Shaping a nanobody against a bacterial YCII-related domain

A phenylalanine stands out along a helical stretch of the target, a bacterial YCII-related domain-containing protein, offering a greasy ring between glutamate and aspartate neighbours. The binder is a 121-residue nanobody. Nothing here is measured in a lab: the structures are computed, and so is every effect.

Target sequence: METTHVLYLATPPRPSFYMDATPEEYAVIEQHFAFLDGLRQQGKLVLAGPALDGAFGVAILKITDLDEARTIVATDPAVVTGLFTPSLHPLSLGPVTP

Starting nanobody: QVQLVESGGGLVQAGGSLRLSCAASGYLIFLYTVGWFRQAPGKEREGVAAMRRFSGSTLYADSVKGRFTISRDKGKNTVYLQMDSLKPEDTATYYCAAAGIFSGSGEYDHWGQGTQVTVSS

Co-folded model of the target and the binder:
């Protein structure tokens, strides 16, 4: 089974984070969004968004090499600052009927 | 699916006040920049007020500064437009819109159905 994508789960520091983030945390989130937009511009981001229950943010990366994904995610400002705890999972995704 | 539903429009005398609400479902409103727009018959749609995601920094059209106030309630997942000192020129359909996470400046991806505001002289 081949890796086609990498799931990047970004766990916030607390379940209430999206409701009560501080101004400093807002600034890191803006840098995190800029990081994701950079991946999107490179064709490496399929989708991203927060879980509505606050459990984590999701990003599906179009990257087939897990070590490459680890290297890239380690540069995420939210990971560098320790704001988000990353978890990376290789995926084998196929087409779905529309 | 993301939906925005405006409410609070109606008929009001000049000098009066209205509060519009924009209730969001399918996403957390404060993670997105939200704007209020209006369109009078025969005119182009124009921006009225906006609130930047996270920080809540606001921007107003010159024609409404000091009279209109945008605000939000995170717990109700709702954005408001308080409209005071209303003038007949404010008569329009008012729309709530939200920008996507990666939208360019001034691009809004999600729109409500609109609510009518009519200001009589």
């Amino acid at each position: 089974m081949e890796t086609t994508h990498v799931l990047y789960l970004a766990t916030p520091p607390r379940p209430s984070f999206y409701m009560d983030a501080t101004p400093e945390e807002y600034a890191v989130i803006e840098q995190h969004f800029a990081f994701l937009d950079g991946l999107r511009q490179q064709g490496k981001l399929v989708l991203a968004g927060p879980a509505l229950d606050g459990a984590f943010g999701v990003a599906i990366l179009k990257i087939t090499d897990l070590d490459e994904a680890r290297t890239i995610v380690a540069t995420d400002p939210a990971v560098v600052t320790g704001l988000f705890t990353p978890s990376l999972h290789p995926l084998s995704l196929g087409p779905v009927t529309p | 699916q993301v939906q925005l539903v405006e409410s609070g429009g109606g008929l009001v005398q000049a000098g009066g006040s209205l509060r519009l609400s924009c209730a969001a479902s399918g996403y957390l409103i404060f993670l997105y920049t939200v704007g209020w727009f209006r369109q009078a018959p025969g005119k182009e749609r124009e921006g009225v007020a906006a609130m930047r995601r996270f920080s809540g920094s606001t921007l107003y059209a010159d024609s409404v500064k000091g009279r209109f106030t945008i605000s939000r309630d995170k717990g109700k997942n709702t954005v408001y437009l308080q409209m005071d000192s209303l003038k007949p020129e404010d008569t329009a359909t008012y729309y709530c819109a939200a920008a996507g996470i990666f939208s360019g400046s001034g691009e809004y991806d999600h729109w409500g159905q609109g609510t009518q505001v009519t200001v009589s002289s």

Numbering runs sequentially along each chain, without an antibody scheme. Swaps are always in the binder, and each trial is compared with the parent sequence, the best design up to that point. The starting nanobody has no reliable placement on the target, so its residues have no contacts we can assign.

Trial 1 combines p.Leu28Val and p.Phe30Tyr in CDR1 with p.Phe54Lys in CDR2. With these swaps, binding is predicted to weaken. The variant has no dependable pose either, so contacts cannot tell us why.

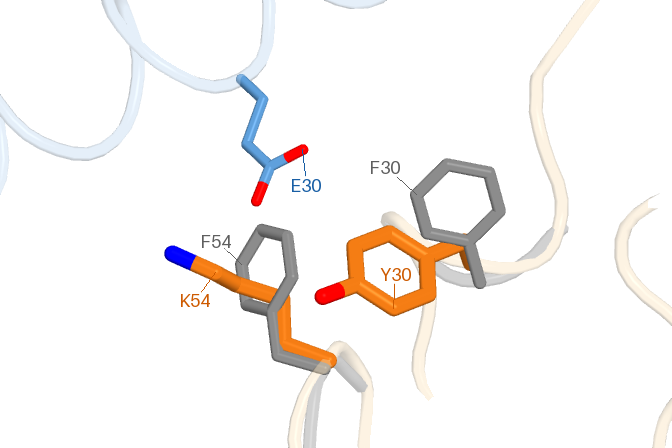
p.Phe54Lys and p.Phe30Tyr near target Glu30, with the old binder laid onto the new pose; close-ups show old side chains in gray, new ones in orange and target residues in blue. In every panel, a dashed line is a polar contact in that particular model; some don't hold up in repeat predictions, and the text doesn't count them.

Trial 2 makes p.Arg53Leu in CDR2, with p.Gly100Ser and p.Ile101Phe in CDR3. The computed affinity for the target falls. A charge is gone and CDR3 is bulkier, but there is no trustworthy complex in which to judge either change.

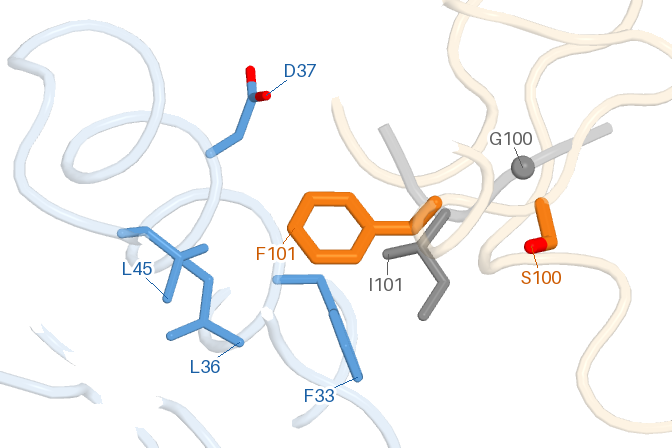
p.Ile101Phe and p.Gly100Ser with target Phe33, Leu36, Asp37 and Leu45.

Trial 3 moves an arginine from CDR2 to CDR1 through p.Leu28Arg and p.Arg53Gly, and adds p.Phe54Tyr. This variant is predicted to be less able to bind the target. Its placement remains uncertain.

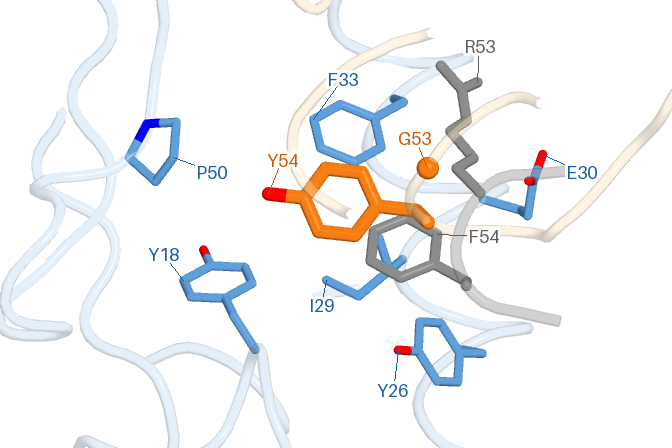
p.Phe54Tyr and p.Arg53Gly with target residues including Tyr26, Glu30 and Phe33.

Trial 4 brings p.Leu28Pro and p.Thr33Glu to CDR1 and p.Ser55Val to CDR2. After these swaps, the binder is expected to hold on about as tightly as the parent sequence. Neither has a settled pose, so this says little about tolerance, and the swaps are not kept.

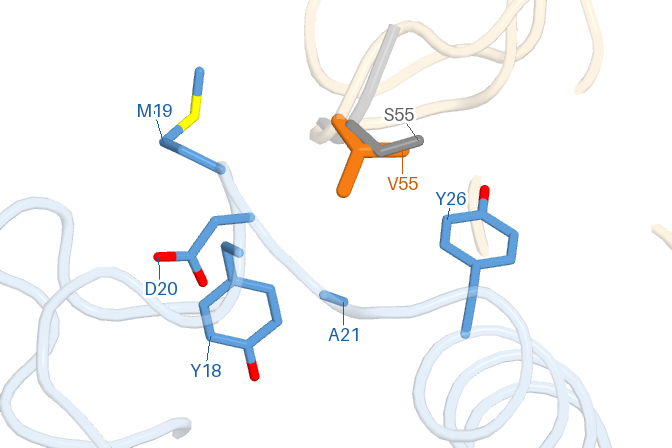
p.Ser55Val near target Tyr18, Met19 and Tyr26, with the old binder laid onto the new pose.

Trial 5 tests p.Phe54Val alone, replacing a CDR2 ring with a short branched side chain. Binding is predicted to weaken. Lost hydrophobic reach is a possible reason, though no reliable pose backs it.

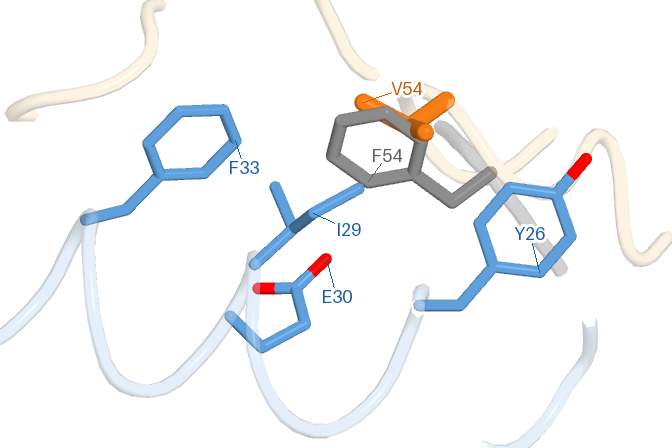
p.Phe54Val with target Tyr26, Ile29, Glu30 and Phe33.

Trial 6 changes each loop, with p.Gly26Met in CDR1, p.Arg52Asn in CDR2 and p.Phe102Lys in CDR3. The modelled affinity falls. The docking is still unresolved, and the swaps cannot be separated.

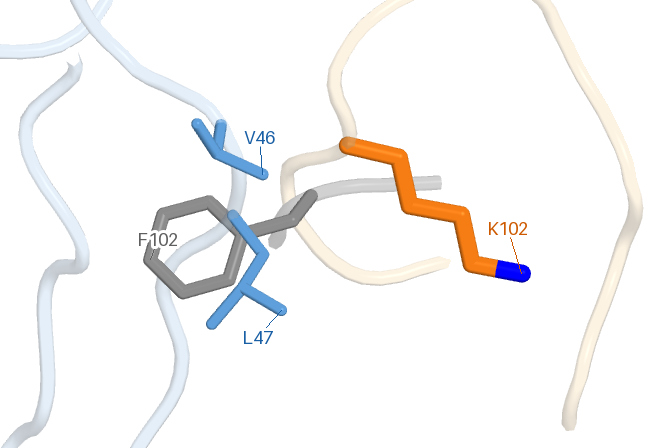
p.Phe102Lys near target Val46 and Leu47, with the old binder laid onto the new pose.

Trial 7 pairs p.Leu28Gln and p.Phe30Met in CDR1 with p.Ser55Gly in CDR2. The variant is expected to be less able to bind. Again there are no credible contacts to explain it.

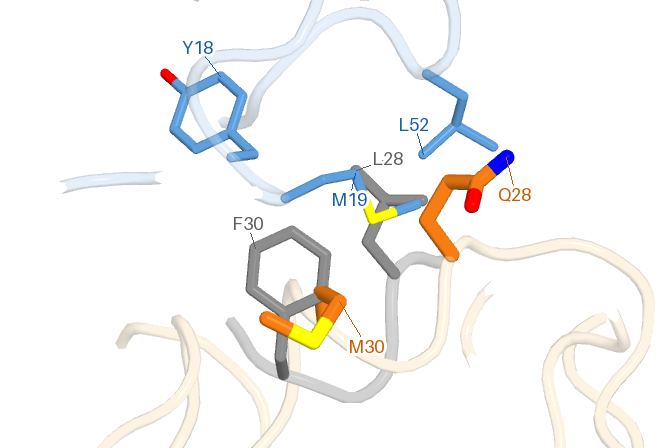
p.Phe30Met and p.Leu28Gln with target Tyr18, Met19 and Leu52.

Trial 8 makes p.Val34Ile in CDR1, while p.Arg53Met and p.Ser55Asp shift CDR2 toward negative charge. Afterward the binder is predicted to hold on more loosely than the parent sequence. That charge might suit an acidic helix poorly, but without a firm pose this is a guess.

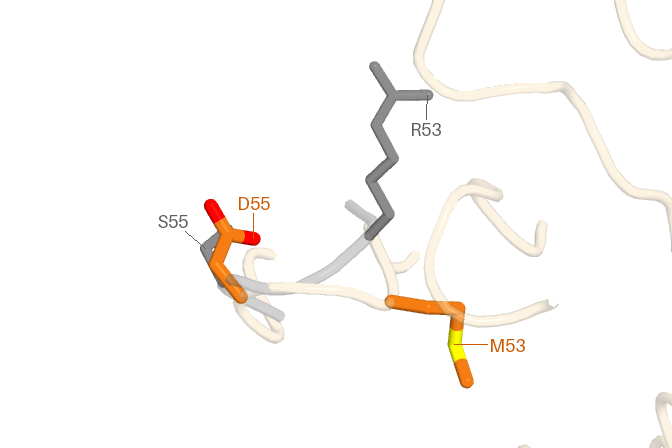
p.Arg53Met and p.Ser55Asp, with the old binder laid onto the new pose and no target residue near enough to draw.

Trial 9 combines p.Phe30Leu in CDR1 with p.Arg52His and p.Phe54Tyr in CDR2. With these swaps, computed binding weakens. No convincing arrangement emerges to show why.

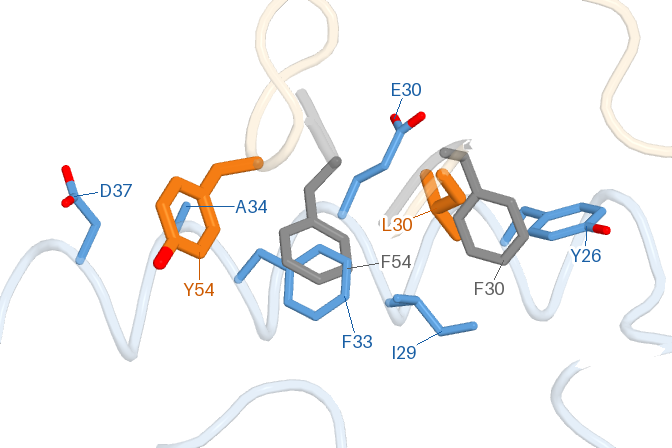
p.Phe54Tyr and p.Phe30Leu near target Tyr26, Glu30 and Phe33, with the old binder laid onto the new pose.

Trial 10 tests p.Leu31Phe alone, replacing a branched CDR1 side chain with a ring. The predicted affinity rises, and the variant becomes the parent sequence. We now have a well-defined complex, with binder Phe31 lying against target Tyr18, Phe33 and Pro50. Aromatic rings pack well against one another and against proline, so the broader, flatter side chain probably seats the loop where leucine could not.

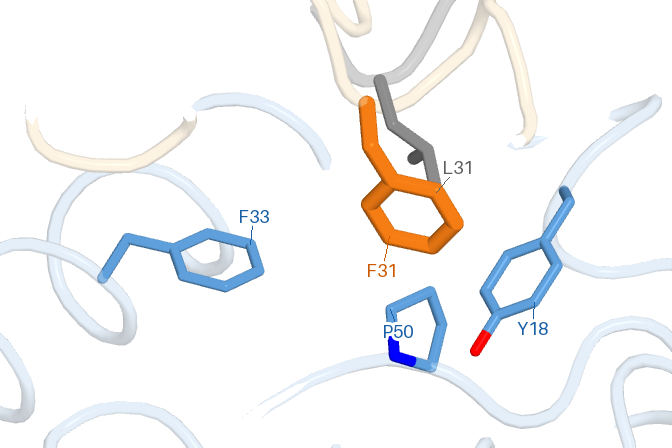
p.Leu31Phe with target Tyr18, Phe33 and Pro50.

Trial 11 makes p.Tyr27Phe, p.Phe54Leu and p.Ile101Met. Binder Tyr27 has no consistent contact, Phe54 rests on target Tyr26, Ile29, Glu30 and Phe33, and Ile101 meets target Phe33. The variant is predicted to be better able to bind, and all three swaps carry forward. Binder Phe27 just grazes target Leu52, and Leu54 keeps the same helical patch apart from Phe33. Met101 keeps target Phe33 and also reaches Ala48 on a strand. Flexible hydrophobic chains may fit these surfaces more comfortably, though the credit belongs to the group.

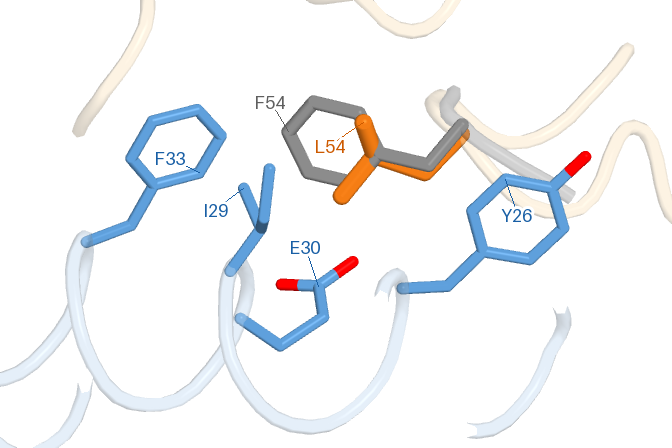
p.Phe54Leu with target Tyr26, Ile29, Glu30 and Phe33.

Trial 12 makes only p.Phe102Asn, at a CDR3 ring that nestles against target Leu36, Asp37, Arg40 and Leu45. After this swap, the binder is predicted to hold on far more loosely than the parent sequence. The defined pose disappears. A small polar amide presumably cannot cover the leucines and the hydrocarbon stem of the arginine, which suggests that the ring is an anchor.

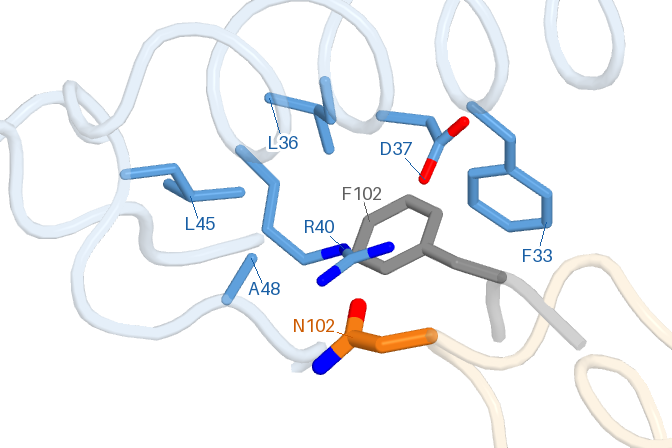
p.Phe102Asn with target residues including Leu36, Asp37, Arg40 and Leu45.

Trial 13 tests p.Arg52Lys, at a CDR2 residue with no regular target contact. Binding is predicted to hold steady, and the parent sequence stays. The lysine only brushes target Glu30, so exchanging positive charges at this margin seems to matter little.

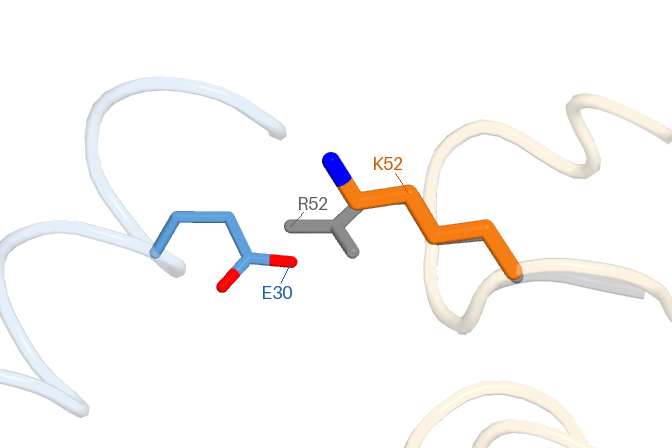
p.Arg52Lys with target Glu30.

Trial 14 combines p.Phe30Tyr, p.Arg53Thr and p.Phe102Tyr. Binder Phe30 leans on target Tyr18, Ala21 and Tyr26, Arg53 forms a salt bridge with target Glu30 and lies against Phe33, and binder Phe102 occupies its leucine-lined patch. The computed affinity falls sharply, and the binder no longer has a reliable placement. Threonine cannot form the salt bridge, and a hydroxyl at 102 may be awkward among leucines. Either could contribute, as could the swap at 30.

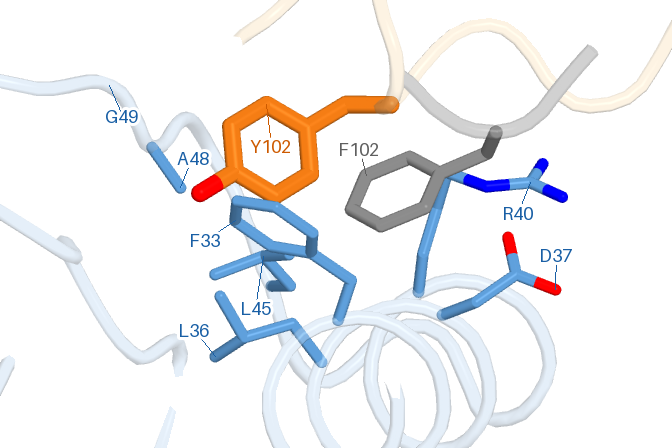
p.Phe102Tyr with target residues including Phe33, Leu36, Arg40 and Leu45.

Trial 15 makes p.Arg52Lys, p.Ser55Thr and, in CDR3, p.Gly104Asp. Of the old residues, only Ser55 has a steady partner, target Tyr26. The variant is predicted to be less able to bind. Binder Thr55 still meets target Tyr26, Lys52 skims target Glu30, and Asp104 finds no lasting contact, so the contacts do not explain the loss. Since p.Arg52Lys alone is neutral, suspicion falls on the other swaps.

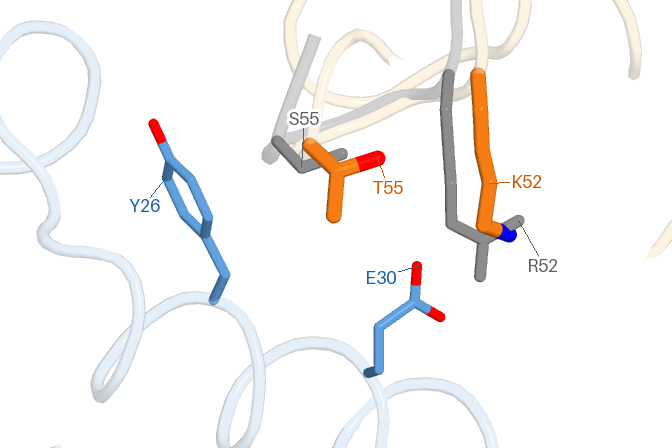
p.Ser55Thr and p.Arg52Lys with target Tyr26 and Glu30.

Trial 16 combines p.Phe30Tyr, p.Ser55Asp and p.Phe102Leu. Binder Phe30 and Ser55 share target Tyr26, with Phe30 also on Tyr18 and Ala21, while binder Phe102 spans target Leu36, Asp37, Arg40 and Leu45. After these swaps, the modelled grip is much looser than that of the parent sequence. Binder Tyr30 hydrogen-bonds to the backbone of target Tyr18 and packs against Tyr18 and Met19, while Asp55 hardly reaches target Tyr26. Binder Leu54 picks up target Phe33, but framework Lys74 loses its hydrogen bond to the target Met19 backbone. Binder Leu102 touches only target Phe33 and Leu36. An underfilled anchor site is a plausible cause, although this trial does not isolate it.

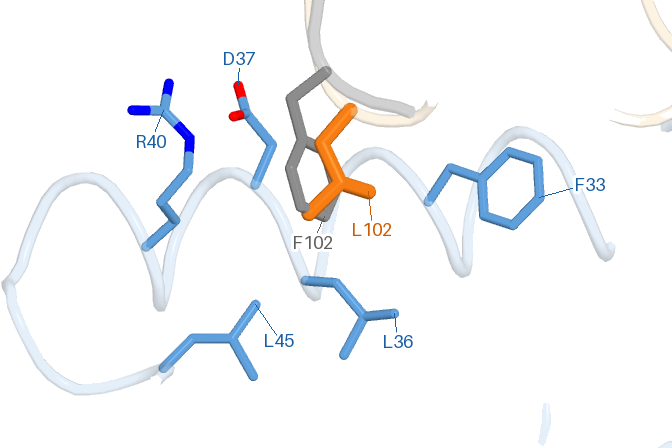
p.Phe102Leu with target Phe33, Leu36, Asp37, Arg40 and Leu45.

Trial 17 makes p.Phe30Gly and p.Tyr32Arg in CDR1, along with p.Arg52Lys. Binder Phe30 covers target Tyr18, Ala21 and Tyr26, whereas Tyr32 and Arg52 have no steady partners. With these swaps, predicted binding improves, and all three enter the parent sequence. Binder Gly30 hydrogen-bonds through its backbone to target Tyr18. Binder Lys74 now packs against that tyrosine and bonds to its backbone instead of that of target Met19. Binder Arg32 stays unengaged, Lys52 grazes target Glu30, and Met101 lets go of target Ala48. Removing the ring may let the binder close around target Tyr18, though the added positive charge at 32 could also help against this acidic protein.

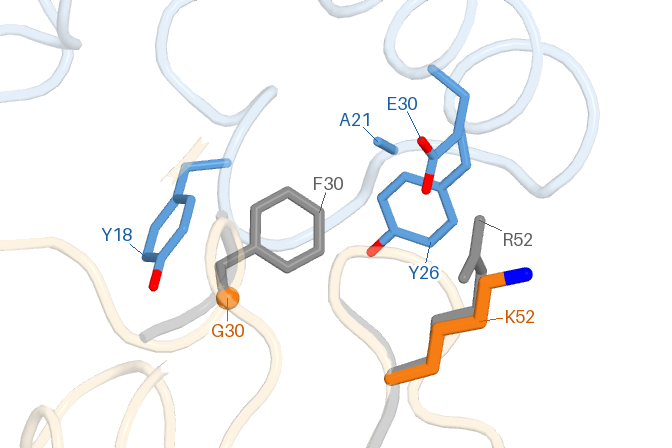
p.Phe30Gly and p.Arg52Lys with target Tyr18, Ala21, Tyr26 and Glu30.

Trial 18 combines p.Leu28Thr, p.Leu54Glu and p.Phe102Ile. Binder Leu28 lies on target Tyr18, Pro50 and Leu52, Leu54 on target Tyr26, Ile29, Glu30 and Phe33, and Phe102 in its usual patch. The predicted affinity falls steeply, and the pose becomes uncertain. Several hydrophobic contacts are altered at once, and the new glutamate would sit beside target Glu30, so poorer packing and charge repulsion are both candidates.

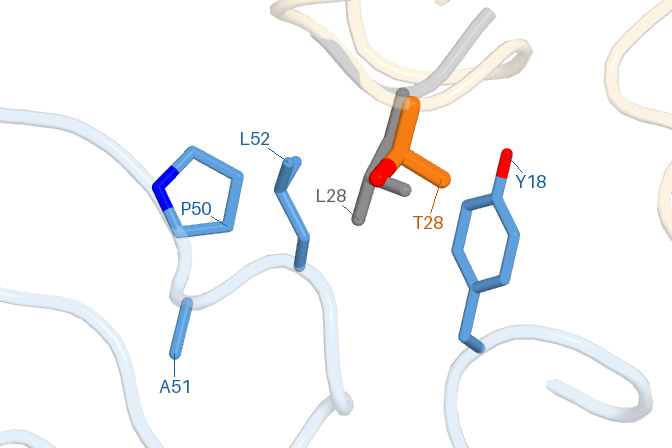
p.Leu28Thr with target Tyr18, Pro50, Ala51 and Leu52, the variant laid onto the earlier design's pose.

Trial 19 enlarges side chains with p.Gly30Leu, p.Leu54Phe and p.Met101Phe. Binder Gly30 has its backbone bond to target Tyr18, Leu54 covers the helix from target Tyr26 to Phe33, and Met101 touches target Phe33. The variant is predicted to be less able to bind. Binder Leu30 packs against target Tyr18 and Tyr26 without that bond, Phe54 keeps the same partners, and Phe101 adds target Ala48, Gly49 and Pro50. Meanwhile binder Leu28 loses target Pro50, and Lys74 stops packing on target Tyr18 while regaining its bond to the Met19 backbone. The added bulk may be nudging neighbours out of place.

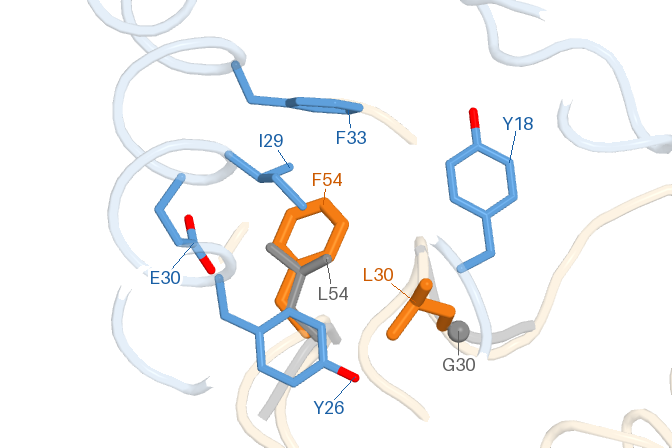
p.Leu54Phe and p.Gly30Leu with target Tyr18, Tyr26, Ile29, Glu30 and Phe33.

The best design is therefore the one from trial 17, with a confident modelled interface and far better predicted binding than the start. It carries p.Tyr27Phe, p.Phe30Gly, p.Leu31Phe, p.Tyr32Arg, p.Arg52Lys, p.Phe54Leu and p.Ile101Met.

Final nanobody: QVQLVESGGGLVQAGGSLRLSCAASGFLIGFRTVGWFRQAPGKEREGVAAMKRLSGSTLYADSVKGRFTISRDKGKNTVYLQMDSLKPEDTATYYCAAAGMFSGSGEYDHWGQGTQVTVSS

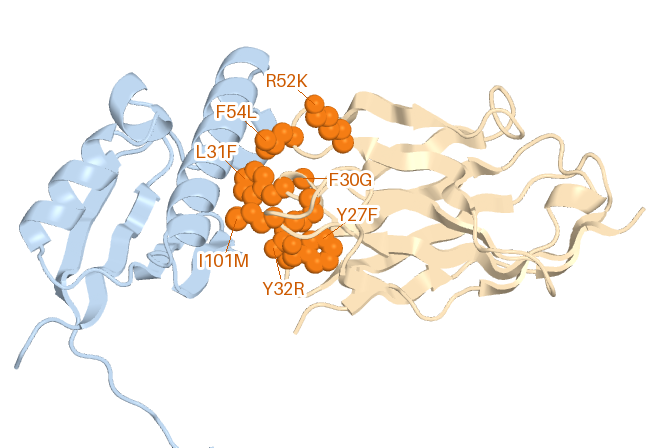
The whole final complex, with the target in pale blue, the binder in pale orange and side chains that differ from the start as orange spheres.

For this target, the predictions favor a mainly hydrophobic interface built on two phenylalanines, each supported by a single-swap trial. Binder Phe31 sits against target Tyr18 and Pro50, and binder Phe102 against target Leu36, Asp37, Arg40 and Leu45. Every variant that replaces Phe102 fares worse, even with tyrosine or leucine, although only asparagine is tested alone.

The remaining preferences come from combined swaps and are less certain. The models favor leucine at binder 28 for target Tyr18, Pro50 and Leu52, leucine at 54 along the helix, and methionine at 101 against target Phe33. They favor glycine at 30, apparently leaving room for framework Lys74 to engage target Tyr18, Met19 and Tyr26, and arginine at 53 to pair with target Glu30. Binder position 52 accepts either arginine or lysine. They argue against shrinking the anchors or making them polar, placing acidic side chains in CDR2 near target Glu30, and adding bulk simply because it touches more of the target.